# A nanobody on the face of a four-helix bundle

The target was a four-helix bundle protein from a Flavobacteriales bacterium, possibly a single domain of it: MPLHFDNVRKAVHAMLNDVVEQGFKHSLEFPNDSESAHKIIENANTSLTDIINFARKDNLMHNADVKQEAFRHTIKQAEKTSLKLLSEIQQMRRHQIMTKHKLKKSDLVTK

The starting nanobody was: DVQLQASGGGSVQAGGSLRLSCVASQNVSNIKAVGWYRQVPGSQRERVALIFNSRTSFAGSVEGRFTISRDNAKNSIYLQMNNLKPEDSAVYYCRAFKEFFYWGQGTQVTVSS

Here is the predicted structure of the unmutated complex.
């Protein structure tokens, strides 16, 4: 299925939006992680915006087969970047949930 | 694109109050996150206050002294700053997130002791 720049841009924007929303949700749910969550949000904004700008330059290529391969690579790179950042948020979330679970068990035992 | 214009900065003595305003070119109800950041020269911009999905959050250093609000009819967000301290002196920026992040121009706040 042929890719156009607009398809690439929309896909990368959706990936950025997902990371940003998960980062904001984490920051609000776990205020102690707020600074770390916002660093991930800023990394996502910078990285995925740069990827869109590279795709914009790739869109100027004359060879259609070379351009299509460049677009596929860009989507895969954006996916890899977004999944890495989402994984970082999930690791922070797992840590916070485990810490909260330990405190709840401790409260029950101190009876 | 979202255009943002911040205003309301100025000089005030410690203990005083200021109200910052930020007017958006789009309906602020369609914007997923809006907030205020501040920057002291030589440092990174730090988050001061944020509205995301109708929930608000604040940096610990301003908790209880600052409030943030949204007026959808005026396409505006406000930062009410009470009991100001010299360490609150900074350039304040409004910021919005829709598909991208957008910054407003800064407005200087100076709090003298």
């Amino acid at each position: 299925m042929p890719l156009h720049f607009d398809n690439v841009r929309k896909a990368v924007h959706a990936m950025l939006n997902d990371v940003v929303e998960q980062g904001f949700k984490h920051s609000l749910e776990f205020p102690n992680d707020s600074e770390s969550a916002h660093k991930i949000i800023e990394n996502a904004n910078t990285s995925l915006t740069d990827i869109i700008n590279f795709a914009r330059k790739d869109n100027l290529m004359h060879n259609a087969d070379v351009k299509q391969e460049a677009f596929r690579h860009t989507i895969k790179q954006a996916e890899k970047t977004s999944l890495k950042l989402l994984s970082e948020i999930q690791q922070m979330r797992r840590h916070q949930i485990m810490t909260k679970h330990k405190l709840k068990k401790s409260d029950l035992v101190t009876k | 694109d979202v255009q943002l214009q911040a205003s309301g900065g100025g000089s005030v003595q410690a203990g005083g109050s200021l109200r910052l305003s930020c007017v958006a070119s789009q309906n602020v109800s369609n914007i997923k996150a809006v907030g205020w950041y501040r920057q002291v020269p030589g440092s990174q911009r730090e988050r001061v206050a944020l509205i995301f999905n109708s929930r608000t959050s604040f940096a610990g250093s301003v908790e209880g002294r600052f409030t943030i609000s949204r007026d959808n009819a005026k396409n505006s967000i406000y930062l009410q700053m009470n009991n100001l301290k010299p360490e609150d002196s900074a350039v304040y920026y409004c910021r919005a997130f829709k598909e991208f992040f957008y910054w407003g121009q800064g407005t200087q706040v100076t709090v003298s002791s």

The site was a helical surface where the target's L16, V20, F24, L28 and I41 form a hydrophobic patch, bordered by polar residues including H13, N17, E21, H38 and E42. Numbering runs sequentially along each chain, without an antibody scheme. All complexes were modelled and all binding outcomes predicted from them; nothing was measured. Each trial altered the template, meaning the best design up to that point.

## CDR1 and CDR3 on the helical face

Trial 1 was A33G, at a CDR1 alanine resting against the target's F24. Under this substitution, the predicted interface became weaker. The variant could not be placed reliably, but glycine probably cost a useful methyl contact and loosened the loop.

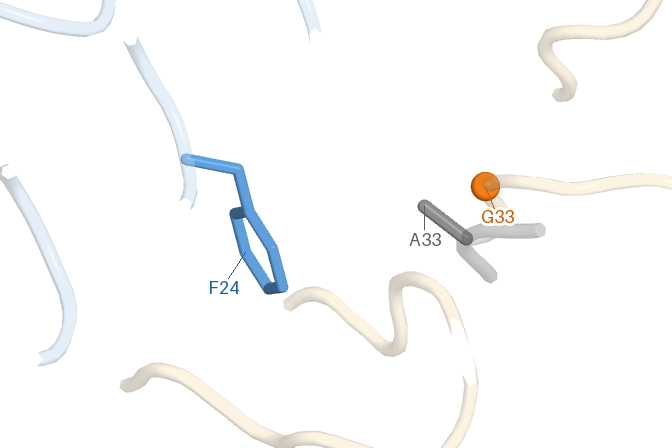
A33G beside the target's F24, with the old side chain gray, the new one orange and target residues blue. In every panel, a dashed line is a polar contact in that particular model; the text counts only contacts that most of the models share.

Trial 2 was F97W+K98R+F101R in CDR3. F97 lay against the target's N17 and V20, K98 grazed N17, and F101 met V20, F24, I41 and N45. The variant was predicted to bind far less strongly than the template, and gave no dependable complex. Putting a charge into the hydrophobic seat of F101 was a plausible cause, though the substitutions were not separated.

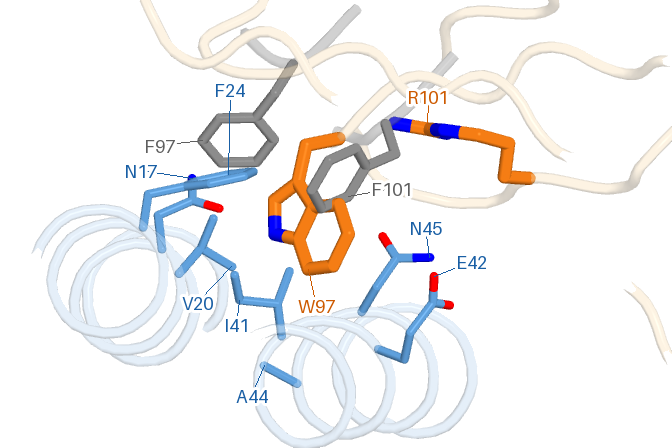
F97W and F101R among the target's N17, V20, F24, I41 and N45.

Trial 3 was K32L, replacing a CDR1 lysine that hydrogen-bonded to the target's N17 and formed a salt bridge with E21. When it was introduced, predicted binding improved, and the variant became the template. Leucine lay against E21, the binder's framework R47 gained a salt bridge to the target's E35, and its F100 left the target's I52 for T49. Exposed polar bonds often barely repay the cost of shedding water, so a compact nonpolar contact may have served better.

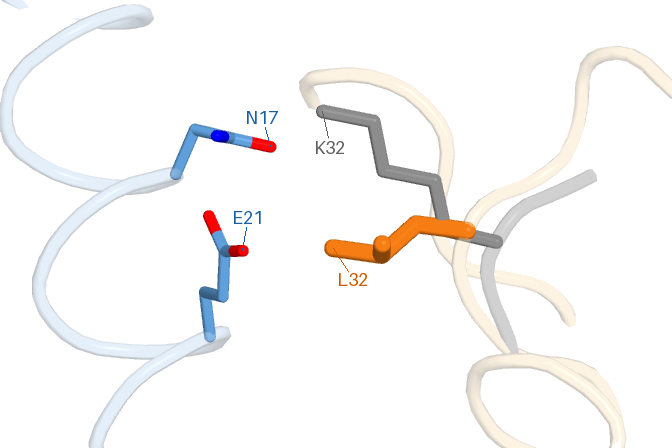
K32L with the target's N17 and E21.

## CDR2 and the E42 salt bridge

Trial 4 was F52M, at a CDR2 ring that contacted the target's E21, F24, K25 and L28. The binder with F52M underperformed the template in the prediction. Methionine kept F24, K25 and L28 but lost E21, and its flexible chain probably covered the patch less well than a flat ring.

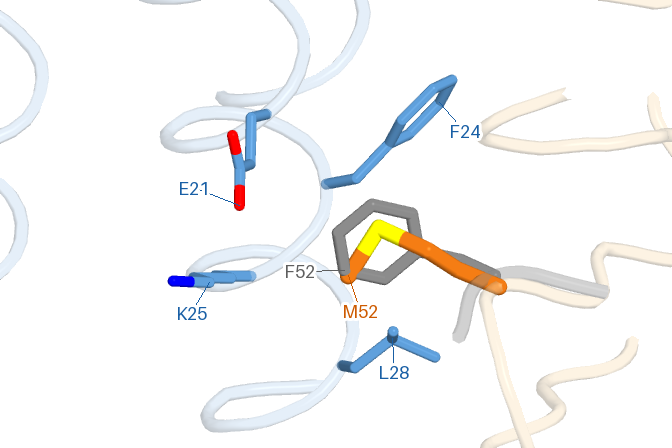
F52M against the target's E21, F24, K25 and L28.

Trial 5, R95M, replaced the CDR3 arginine paired with the target's E42. The modelled interface became much weaker, with no trustworthy arrangement of the chains. Methionine is long but neutral, which pointed to the charge as the missing feature.

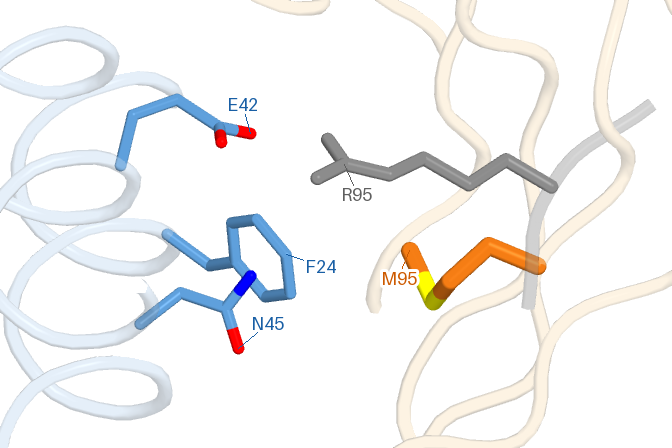
R95M near the target's F24, E42 and N45.

Trial 6 was R55Y, at a CDR2 arginine lying along the target's L28. The variant was expected to bind far less strongly than the template. No reliable complex emerged, and the original contact did not explain so large a loss. A rigid ring may fit this edge less readily than a flexible chain.

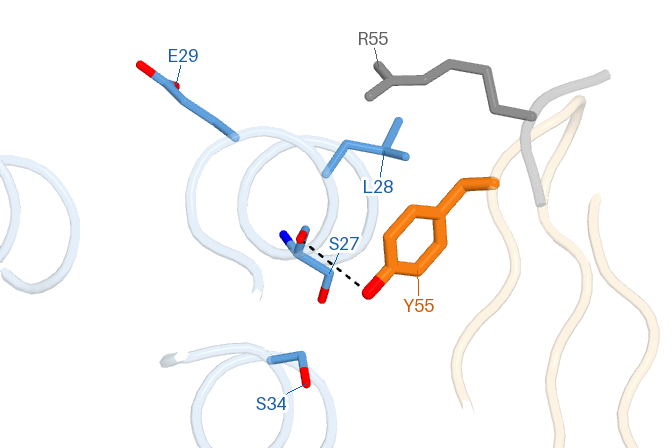
R55Y near the target's S27, L28, E29 and S34.

Trial 7, F52Y, added a hydroxyl to the ring facing the target's E21, F24, K25 and L28. Predicted binding was left essentially unchanged, and the template kept phenylalanine. Tyrosine held only F24 and L28, and the binder's F100 lost the target's T49. An aromatic ring over F24 and L28 therefore seemed to matter more than reaching E21 or K25.

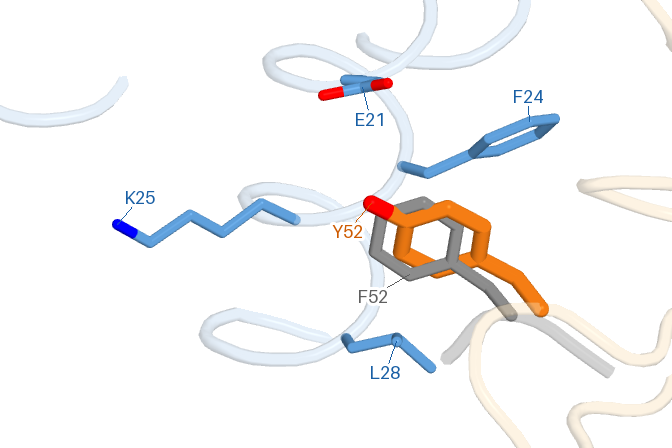
F52Y with the target's E21, F24, K25 and L28.

Trial 8, F52S, put a small polar residue in place of that same ring. The binder with F52S was predicted to fall far short of the template and could not be docked convincingly. Serine presumably left the target's F24 and L28 uncovered.

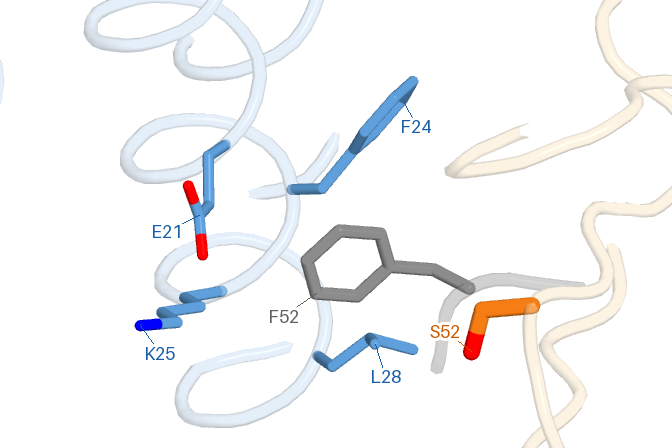
F52S laid onto the earlier design's pose, with the target's E21, F24, K25 and L28.

## Around the target's H13, N17 and E21

Trial 9 was L32G, removing the CDR1 side chain that rested on the target's E21. The predicted interface became much weaker, and the binder's position was uncertain. The benefit of leucine apparently involved its own bulk or its steadying of the loop, beyond simply removing lysine's charge.

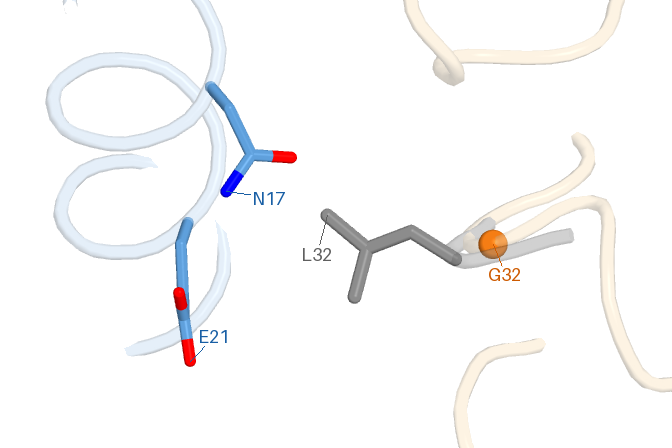
L32G laid onto the earlier design's pose, beside the target's N17 and E21.

Trial 10 was F97L, at the CDR3 ring that now covered the target's L16, N17 and V20. The variant was computed to bind far less strongly than the template, without a settled binding mode. Since leucine is also hydrophobic, the size and flat shape of phenylalanine were probably what counted.

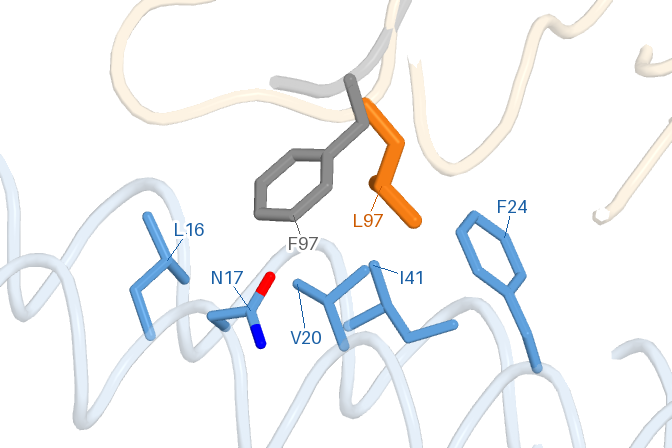
F97L laid onto the earlier design's pose, with the target's L16, N17, V20, F24 and I41.

Trial 11 made the same exchange farther along CDR3, F100L, where the ring touched the target's T49. With this substitution, predicted binding improved, and the template now carried K32L+F100L. Leucine settled against the target's H13 instead. The ring's partners had shifted between designs, suggesting that it lacked a snug seat and that a smaller side chain fitted more easily.

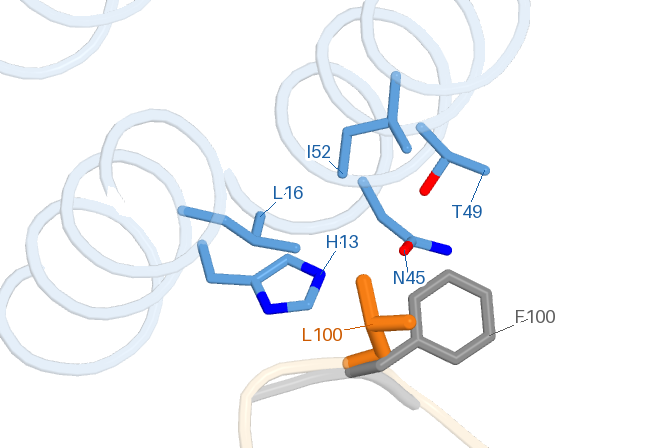
F100L among the target's H13, L16, N45, T49 and I52.

## The F24–L28 patch and its neighbours

Trial 12 repeated F52M on the new template, where the ring still met the target's E21, F24, K25 and L28. The binder with F52M again underperformed in the prediction. Methionine lost E21 as before, and although the binder's L50 gained contact with the target's L28, this apparently did not make up for the ring.

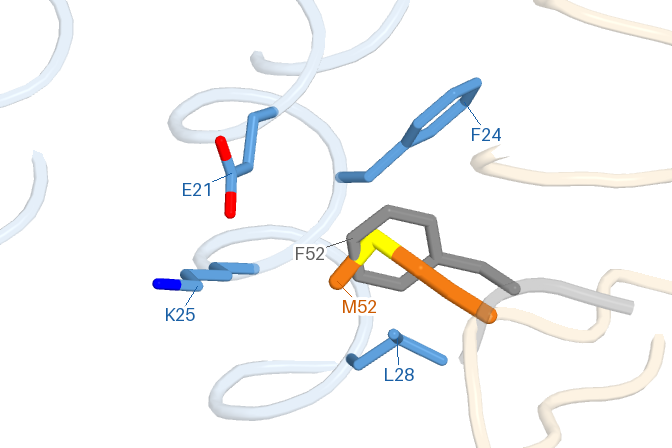
F52M with the target's E21, F24, K25 and L28.

Trial 13 was R55W+S57A+F97Y. In CDR2, R55 lay on the target's L28 and S57 brushed it, while F97 covered L16, N17 and V20. Under these substitutions, the modelled interface became much weaker. W55 and A57 kept similar contacts with L28, and Y97 lost L16 but hydrogen-bonded to the side chain and backbone of N17, still touching V20. The earlier R55Y result made the ring at 55 a suspect, but no single cause was isolated.

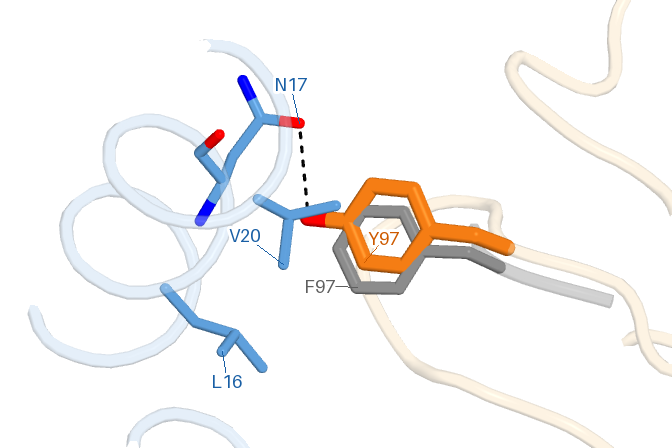
F97Y against the target's L16, N17 and V20.

Trial 14 was F52A, trimming the ring over the target's E21, F24, K25 and L28 to a methyl group. The variant was predicted to bind far less strongly than the template, and no credible complex formed. Alanine fared like serine, so lost bulk was a likelier explanation than polarity.

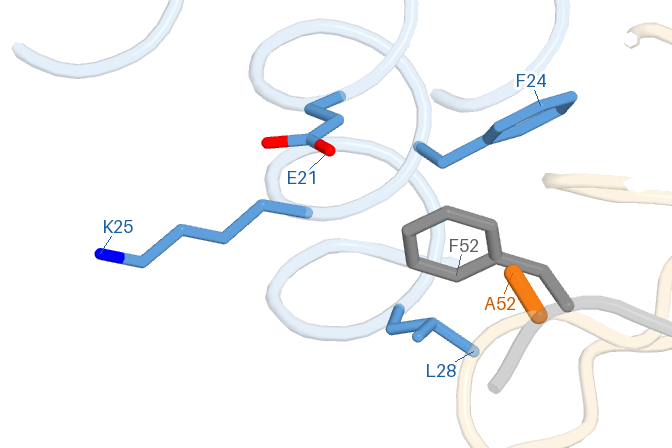
F52A facing the target's E21, F24, K25 and L28.

Trial 15, R95I, put a branched hydrophobe in place of the arginine bridging to the target's E42. Predicted binding was greatly weakened, and the placement was unreliable. Together with methionine, this suggested that nonpolar bulk could not stand in for the salt bridge.

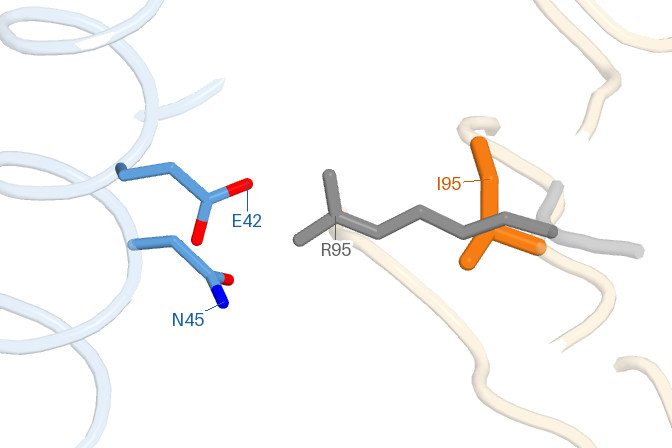
R95I near the target's E42 and N45.

## The rim of the site

Trial 16 was S57I+F97Y+E99D. S57 skimmed the target's L28, F97 covered L16, N17 and V20, and E99 in CDR3 leaned on H13. The binder with these substitutions was predicted to underperform the template. I57 reached the target's S27 and L28, Y97 kept L16 and V20 while hydrogen-bonding to N17, and the shorter D99 only grazed H13 and L16. At the target's H38, the binder's Y37 gained a contact while R47 lost its hydrogen bond and packing. Those losses may have outweighed the gains.

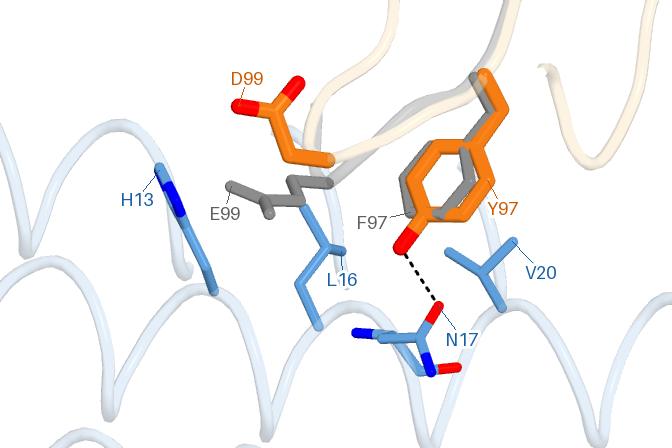
F97Y and E99D with the target's H13, L16, N17 and V20.

Trial 17 was L32F, at a leucine that in this template only brushed the target's N17. The computed interface became much weaker. Phenylalanine made fuller contact with N17, so the contacts did not explain the loss. The ring may have been too bulky for CDR1 to sit comfortably.

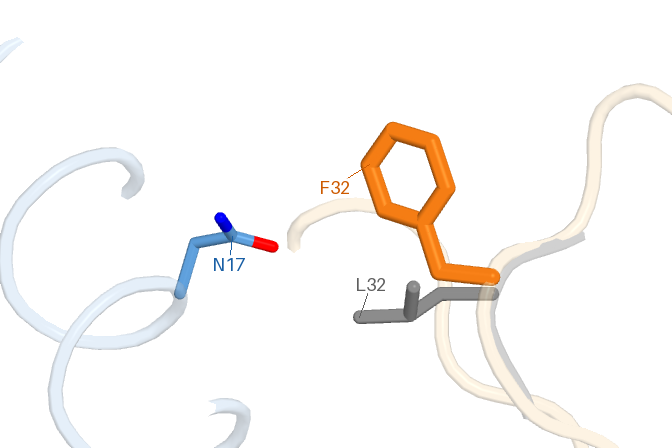
L32F beside the target's N17.

Trial 18 was N30T+S57G+L100M. N30 in CDR1 had no steady target contact, S57 grazed the target's L28, and L100 rested on H13. The variant was predicted to bind more strongly than the template and replaced it. T30 still had no steady partner, G57 stayed marginal to L28, and M100 lightly touched H13 and L16, while the binder's L50 gained contact with L28. A subtle reseating of the loops may have helped, but no one substitution could be credited.

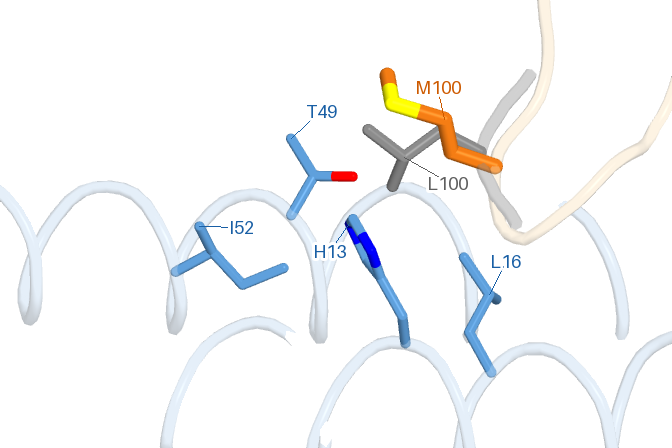
L100M among the target's H13, L16, T49 and I52.

## The whole interface

The best design carried N30T+K32L+S57G+F100M. It had a confidently modelled interface and was predicted to bind far better than the start.

Its sequence was: DVQLQASGGGSVQAGGSLRLSCVASQNVSTILAVGWYRQVPGSQRERVALIFNSRTGFAGSVEGRFTISRDNAKNSIYLQMNNLKPEDSAVYYCRAFKEMFYWGQGTQVTVSS

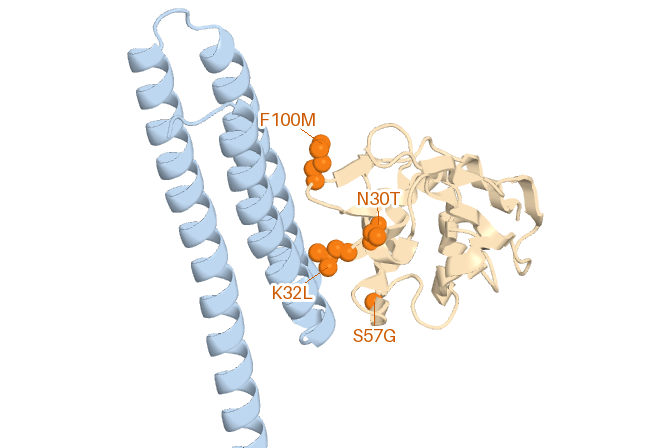
The final complex, with the target pale blue, the binder pale orange and the side chains that differ from the start as orange spheres.

The predictions favored aromatic cover for the target's hydrophobic patch: phenylalanine or tyrosine at binder position 52 over F24 and L28, and phenylalanine at 97 over L16 and V20. The binder's F101 sat among the target's V20, F24 and I41, though it was never changed alone, and its A33 and L50 completed the cover of F24. Arginine was preferred at 95 for the target's E42 and at 55 beside L28, where it also hydrogen-bonded to the backbone in the final model. The binder's untested R47 held the target's S34, E35 and H38.

At the rim, the models favored medium-sized, nonaromatic hydrophobes: leucine at 32, and leucine or, in combination, methionine at 100. They argued against glycine at 32 or 33, rings at 32 or 55, nonaromatic residues at 52, leucine at 97, and nonpolar replacements for the charge at 95.